What is the target? It is a DUF4254 domain-containing protein from Nocardia, possibly shown as one domain of a longer chain. The binder is a nanobody, a single antibody domain that reaches its target mainly through three loops, CDR1, CDR2 and CDR3. Structures and rankings alike come from computation; nothing here has been measured in a laboratory.

Target sequence: MDEFVPPTALQRFRTGHEAGVARQIALPSARELVSALFGRHVAAHPLSRWACQLADLHDPQADPGHVSAAQICDLVHEIDLWIELHVPQHRLGAALHTETLGTVIDHIAATQNRIHAELSGWHGSDCPPLRAAWHRLAELVDSYDDLVHDVVRGVRRLPAPARGG

Starting nanobody: QVQLQESGGGLVQAGGSLRLSCAGSGRTSSINLVAWFRQAPGKEREFVSSIRFRNGNTVYRDSVKGRFTIARDNAANAVYLQMNSLKPEDTAVYYCAALDALEQKIYWGQGTQVTVSS

Predicted starting complex, target first:
């Protein structure tokens, strides 16, 4: 899993383990994810790269009418395997979140594409579906940041990756 | 803050061509999509075309497909709309819009007039 980070970047991380804390390098902020989805081309974190791949699968121009649910599930599974390996995140009694982090990231990627789709249907002085998608993205961004914060602090834990791989 | 300036509008006869430009200035690094809209007198504003910055994917209103082409020039920090085979019904003020989904904001230009005479 660490091989998703360039070898030079790995060599620049300290080889000494910091005691049991999931550090900021383990999980990007929602701002970092969304910035990568916008094509700033600064997707150094593996989660950000996978988020862009999910966005590509949701993009109707890339493969109109032929989005495979299996391909999305595979990417979500890859994300969740990476999380299980790299993010120490459990305490007895931590509240179990209802979705995996890969699923949460997929929701963000899908909603970002929904915003683009609603723009193309805009006519008139207002576009209520675009506003709704925009509000949904804002909710997802806030929820992601809260979830990551709680996981790092041990207040919440994430479901195990789906069985099948 | 992002500022947009359209140019390239004018008067042209039916069948002619025009190229519109949308130049951006300011903090454009979080802009992820630029779109062209148009508004004819007495009509509502309508979508014309868009280009998505991450992957270059384009969308066109059905009535302009095959006649209009949107393209991005990263070096000039600009987006162009090439309009060929113009028709009188293309007459409108054309606006560019830049989408910043991170800041949840759409920036609009002031518009450029396109007039197609029969």

Where does the nanobody sit? It covers a mostly helical surface. The target offers greasy and aromatic side chains (V34, F38, L119, W122, W134, L137, V141), positive charges at R31 and R40, acids at D56 and D59, and H116 near the middle. In the starting model, the binder's L33 (CDR1) packs on H116 and L119, R52 and R54 (CDR2) pair with D59 and D56, and L102 (CDR3) lies against R31, V34 and F38. Binder numbers simply count along the chain.

## Trial 1: N32->G and L102->W

What happens when CDR1 gives up a side chain while CDR3 gains a large one? In the starting design, the template here, N32 packs on the target's F38 and hydrogen-bonds to H116, while L102 packs on R31, V34 and F38. With both replacements, predicted affinity is higher, and the pair joins the template. G32 now only grazes F38, but W102 spreads over A30, R31, V34 and V141. The broad nonpolar surface of tryptophan probably suits this patch, though the trial cannot separate the two replacements.

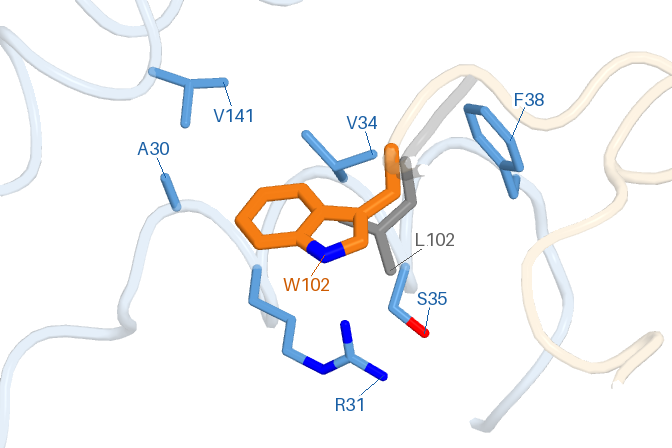
The L102->W replacement near target residues A30, R31, V34, S35, F38 and V141, with the old side chain gray, the new one orange and the target's residues blue. These views use one predicted model apiece and draw its polar contacts as dashes; the text counts only contacts that most of the models share.

## Trial 2: T28->R and S30->Q

Can longer polar side chains in CDR1 find new partners? T28 makes a backbone hydrogen bond to the target's R40, and S30 lightly touches F38 and R40. The calculation sees no real difference, so the template stays as it is. R28 makes only slight contact with M1 and R40, while Q30 packs on S35. A likely reason is that arginine gains little beside another positive charge, R40.

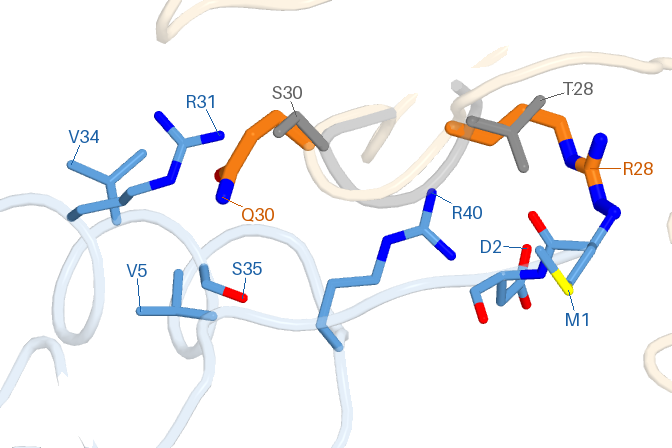
The T28->R and S30->Q replacements, with target residues M1, D2, V5, R31, V34, S35 and R40.

## Trial 3: F53->R and D100->Y

Does the CDR2 position facing R40 accept a positive charge? F53 packs its ring on the target's R40, while D100 in CDR3 makes slight contact with W134. The double replacement is disfavored by the calculation, and the template is kept. R53 shifts to G39, packing there and hydrogen-bonding to its backbone; Y100 touches W134 no more firmly than D100 did. Placing arginine near R40 probably costs some charge repulsion as well as the aromatic contact.

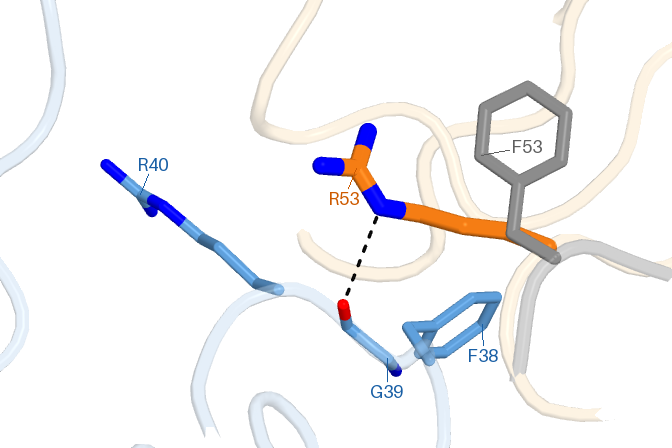
The F53->R replacement, with target residues F38, G39 and R40.

## Trial 4: S30->G and W102->L

How much does the tryptophan at 102 matter if leucine returns? W102 covers the target's A30, R31, V34 and V141; S30 only brushes F38 and R40. The result is a near tie, and the template does not change. L102 keeps R31 and V34 but gives up A30 and V141, while the binder's L99 picks up L119. Leucine is still nonpolar, which may be why the smaller contact costs so little.

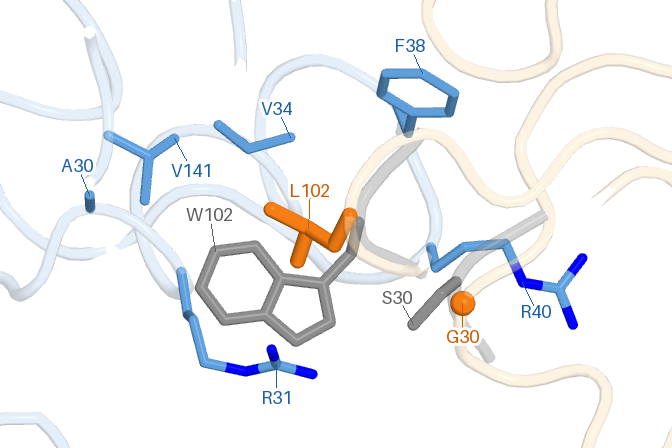
The S30->G and W102->L replacements, with target residues A30, R31, V34, F38, R40 and V141.

## Trial 5: L33->A and L99->Y

Can a larger CDR3 side chain make up for a smaller one in CDR1? L33 packs on the target's H116 and L119, and L99 packs on W134. The pair is expected to be a much weaker binder, so the template stands. A33 barely reaches H116 and L119, although Y99 now packs on L119, W122 and W134. The lost nonpolar bulk at 33 is the likelier cause, but the two replacements are not tested apart.

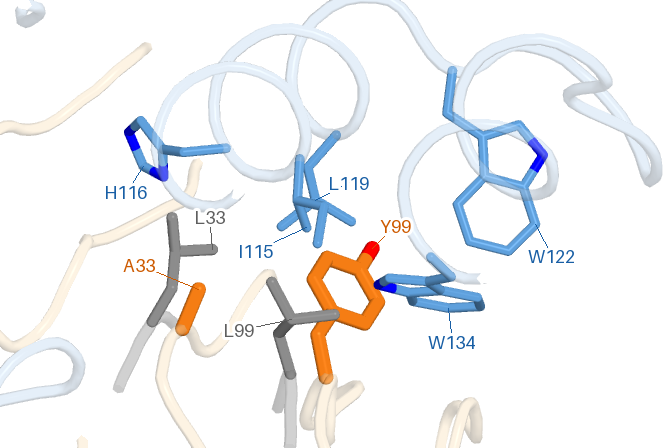
The L33->A and L99->Y replacements, with target residues I115, H116, L119, W122 and W134.

## Trial 6: L33->N, F53->E and I106->Y

What if polarity, negative charge and an extra ring arrive together? L33 packs on the target's H116 and L119, F53 on R40, and I106 on W122 and W134. The calculation predicts a large loss, and the template is retained. N33 hydrogen-bonds to H116 and still packs on L119, E53 forms a salt bridge with R40, and Y106 adds L130 to its contacts. These new contacts do not explain the drop; a polar group at a greasy position, 33, is one plausible cost.

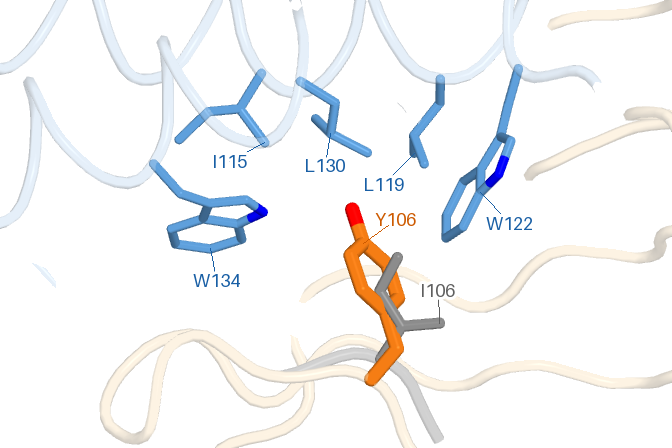
The I106->Y replacement, with target residues I115, L119, W122, L130 and W134.

## Trial 7: F53->Y and K105->R

Does a hydroxyl on the ring at 53 change anything? F53 packs on the target's R40, and K105 lies at the edge of W134. Predicted affinity is essentially unchanged, and the template remains. Y53 still packs on R40, and R105 still touches W134 only lightly. Both replacements are conservative: one keeps the aromatic ring, the other the positive charge.

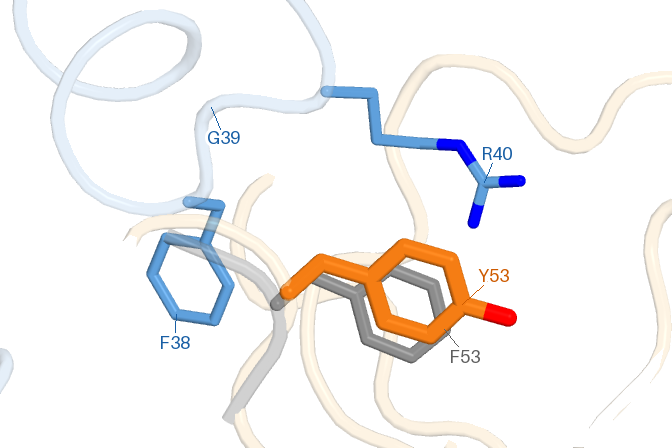
The F53->Y replacement, with target residues F38, G39 and R40.

## Trial 8: S30->G, L33->K and F53->L

Can position 33 carry a charge while 53 loses its ring? S30 grazes the target's F38 and R40, L33 packs on H116 and L119, and F53 packs on R40. This trio is strongly disfavored by the calculation, leaving the template in place. K33 keeps its packing and adds a hydrogen bond to the backbone of H116, L53 has only slight contact with F38 and R40, and G30 grazes F38. Burying a charge among nonpolar groups is a probable penalty, with the lost ring at 53 a possible second one.

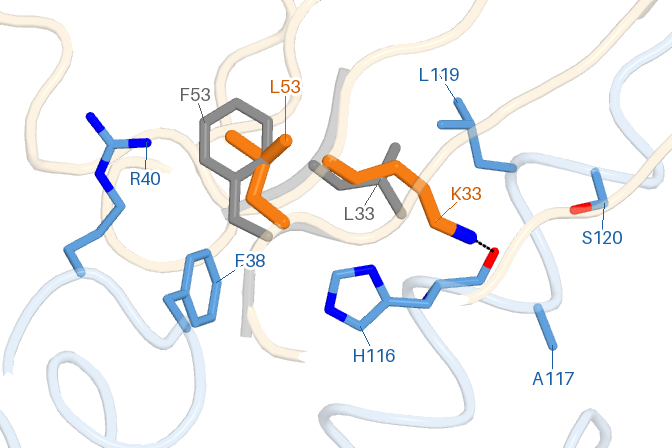
The L33->K and F53->L replacements, with target residues F38, R40, H116, A117, L119 and S120.

## Trial 9: S29->D, S30->G and A35->P

What does an acid in CDR1 do near the target's arginines? S29 makes a backbone hydrogen bond to R40, S30 skims F38 and R40, and A35 barely meets L119. The trio brings a predicted gain, and all three replacements enter the template. D29 forms a salt bridge with the target's R31, P35 packs on L119, and G30 keeps a light touch on F38. Opposite charges at 29 and more nonpolar surface at 35 plausibly help, but neither is isolated.

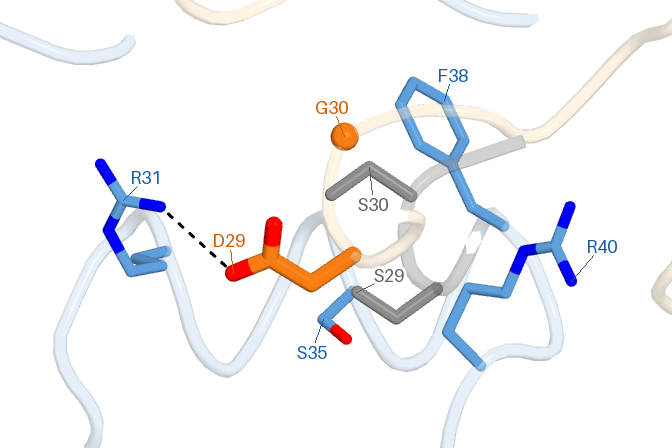
The S29->D and S30->G replacements, with target residues R31, S35, F38 and R40.

## Trial 10: G32->N, P35->A and W102->L

Do three earlier residues still suit the updated template? G32 grazes the target's F38, P35 packs on L119, and W102 packs on R31, V34 and V141. Restoring them is expected to give a weaker binder, so the template holds. N32 packs on F38, A35 falls back to slight contact with L119, and L102 touches R31 and S35. The salt bridge from D29 to R31 also disappears. Reduced nonpolar contact is a reasonable explanation, shared among the replacements.

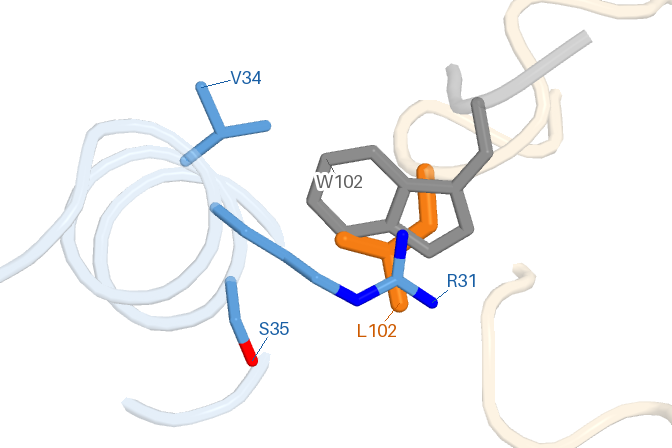
The W102->L replacement, with the old binder laid onto the new pose and target residues R31, V34 and S35 shown.

## Trial 11: G30->I, P35->Y and D100->G

Can a tyrosine take the place of proline at 35? P35 packs on the target's L119, G30 brushes F38, and D100 brushes W134. The prediction comes out level, and the template is not replaced. Y35 packs on H116 and L119 and hydrogen-bonds to H116; I30 grazes F38 and G39, and G100 has no lasting contact. Meanwhile D29 loses its salt bridge with R31, and F47 loses L119. Gains and losses may roughly cancel.

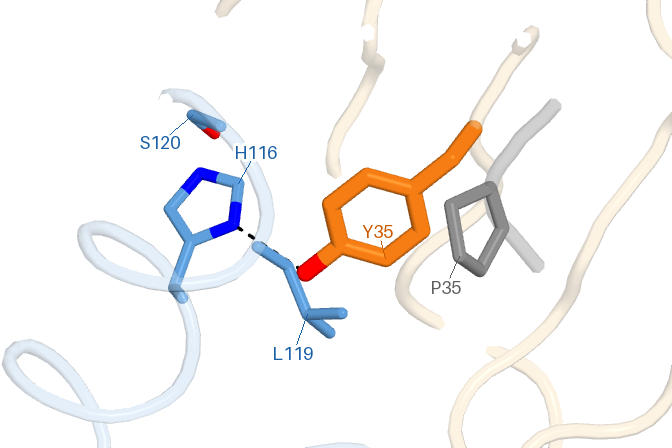
The P35->Y replacement, with target residues H116, L119 and S120.

## Trial 12: R54->Y, N57->I and A101->P

How does CDR2 fare with fewer polar groups facing the target's acids? R54 forms a salt bridge with D56, hydrogen-bonds to the backbone of L37, and packs on L37, G39 and C52. N57 hydrogen-bonds to D59, and A101 packs on F38. Predicted affinity is lower, and the template is unchanged. Y54 packs on V42 and C52, I57 only packs on D59, and P101 packs on V34 and F38. Isoleucine's side chain cannot hydrogen-bond to the acid, a likely cost, although the binder's R52 takes up a salt bridge with D56.

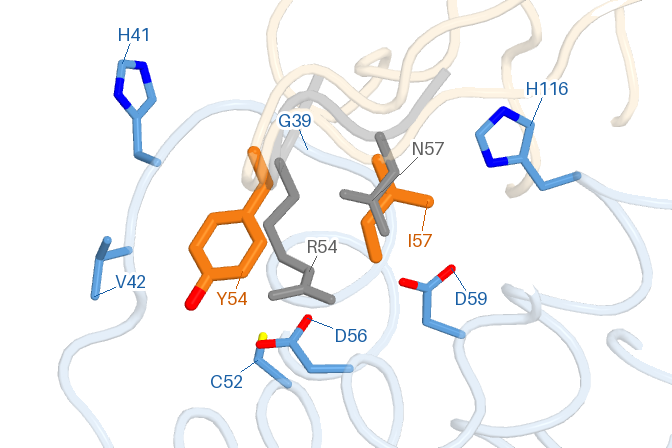
The R54->Y and N57->I replacements, with target residues G39, H41, V42, C52, D56, D59 and H116.

## Trial 13: G32->N and W102->L

What if only 32 and 102 go back, with proline kept at 35? G32 lightly touches the target's F38, while W102 packs on R31, V34 and V141. The calculation again points to a loss, and the template stays. N32 packs on F38, but L102 no longer reaches V141. The smaller nonpolar surface at 102 may contribute; the extra contact from N32 evidently does not make up the difference.

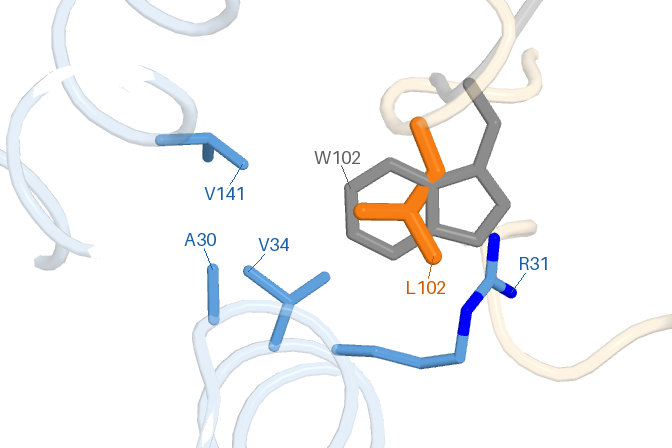
The W102->L replacement, with target residues A30, R31, V34 and V141.

## Trial 14: G30->S, G32->W and I51->S

Is there room for a large ring at 32? G30 and G32 both graze the target's F38, and I51 in CDR2 grazes H116. The combination is expected to be a weaker binder, so the template is kept. W32 packs on F38, Q112 and I115, while S30 and S51 touch much what their predecessors did. The salt bridge between D29 and R31 is lost. The added packing does not explain the result; the bulk of tryptophan may disturb its surroundings.

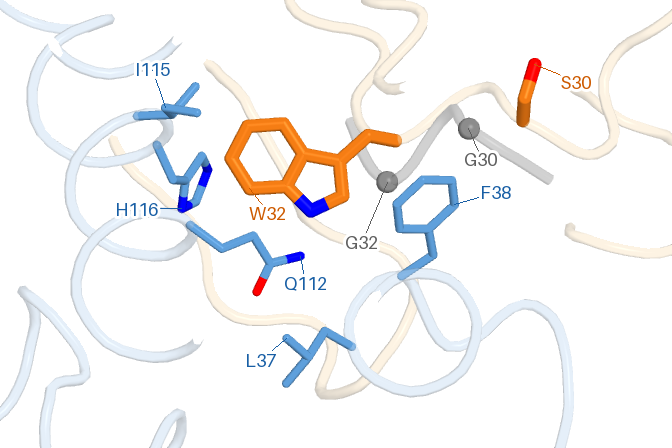
The G30->S and G32->W replacements, with target residues L37, F38, Q112, I115 and H116.

## Trial 15: P35->L and W102->Q

Can hydrogen bonds stand in for the ring at 102? W102 packs on the target's R31, V34 and V141, and P35 packs on L119. The pair brings a large predicted loss, leaving the template as it was. Q102 hydrogen-bonds to R31, both side chain and backbone, and packs on R31 and V34, but loses V141. L35 still packs on L119. A polar side chain on a largely nonpolar patch is a plausible weakness, though P35->L may share the blame.

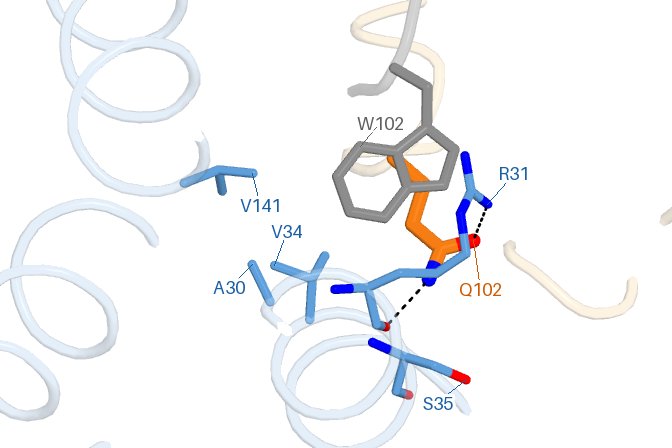
The W102->Q replacement, with target residues A30, R31, V34, S35 and V141.

## Trial 16: V34->M and A101->I

Does CDR3 have space for more nonpolar bulk at 101? A101 packs only on the target's F38, and the binder's V34 has no lasting contact with the target. The calculation favors the pair, and both replacements are carried forward. I101 packs on F38, W134, L137 and A138, while M34 still makes no lasting contact. The larger greasy side chain at 101 probably accounts for much of the gain, though M34 could act from within the binder.

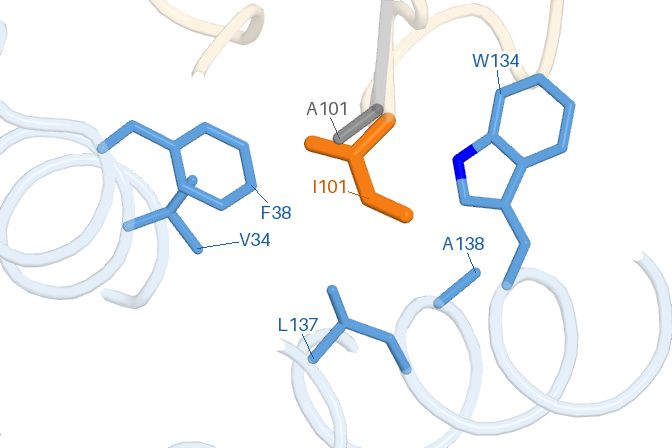
The A101->I replacement, with target residues V34, F38, W134, L137 and A138.

## Trial 17: R54->S and I101->L

Are the arginine at 54 and the exact shape at 101 both needed? R54 has its salt bridge with the target's D56 and its contacts around L37, G39 and C52; I101 packs on F38, W134, L137 and A138. There is no clear predicted change, so the template stays. S54 keeps a hydrogen bond to the backbone of L37 and packs on F38. L101 trades W134 for V34. Leucine and isoleucine are similarly nonpolar, which may explain the tolerance at 101, but the loss of the salt bridge would be expected to cost something.

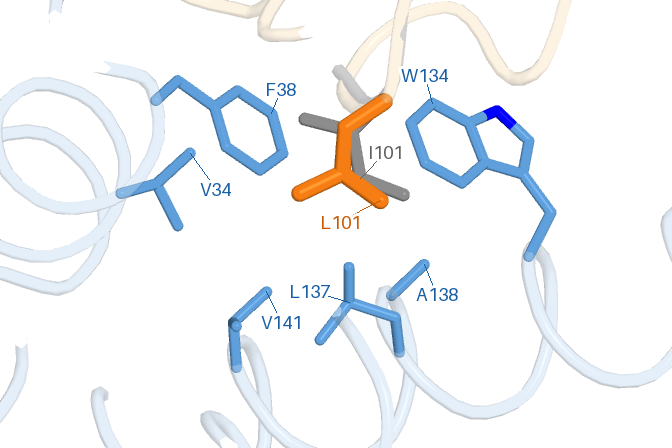
The I101->L replacement, with target residues V34, F38, W134, L137, A138 and V141.

## The overall best

Which design comes out on top? It is the template left by trial 16, carrying S29->D, S30->G, N32->G, V34->M, A35->P, A101->I and L102->W. Its predicted affinity is far higher than that of the starting design.

Final nanobody: QVQLQESGGGLVQAGGSLRLSCAGSGRTDGIGLMPWFRQAPGKEREFVSSIRFRNGNTVYRDSVKGRFTIARDNAANAVYLQMNSLKPEDTAVYYCAALDIWEQKIYWGQGTQVTVSS

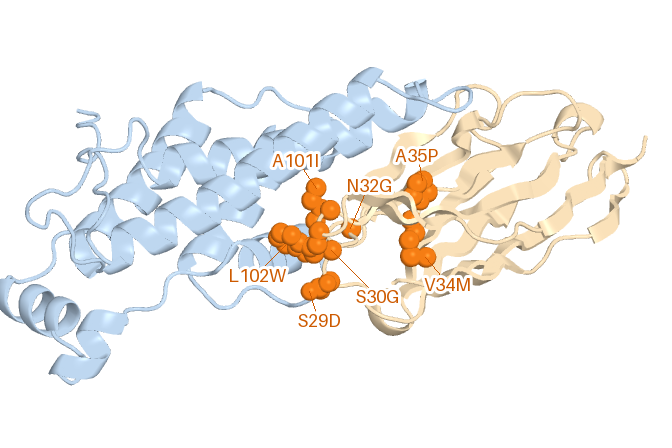
The whole final complex, with the target pale blue, the binder pale orange and the side chains that differ from the start shown as orange spheres.

## What this target wants

Which positions carry the interface? The predictions favor a nonpolar core. At 33, leucine is the safest choice: alanine, asparagine and lysine all appear in trials with large predicted losses, though never alone. At 101, isoleucine or leucine fits the pocket lined by the target's F38, L137 and A138. At 102, tryptophan covers R31, V34 and V141; leucine ties in one trial but accompanies losses in two others, and glutamine appears in a much weaker pair.

What belongs around that core? An aromatic ring suits 53, where phenylalanine and tyrosine perform alike against R40; arginine, glutamate and leucine all come with losses. Glycine is favored at 32, since asparagine and tryptophan add contacts without a predicted benefit. Proline or tyrosine works at 35, while position 30 tolerates several side chains.

Where does charge help? An acid at 29 can meet the target's R31, and arginine at 54 can meet D56, but neither salt bridge is shown to be essential. Asparagine at 57 suits D59 better than isoleucine seems to, with the doubt that comes from a triple replacement.

What is best avoided? The predictions advise against polar or charged groups at 33, a polar side chain at 102, and a positive charge at 53 beside R40. They also warn against counting contacts as proof: several replacements gain a hydrogen bond, a salt bridge or more packing and still rank lower.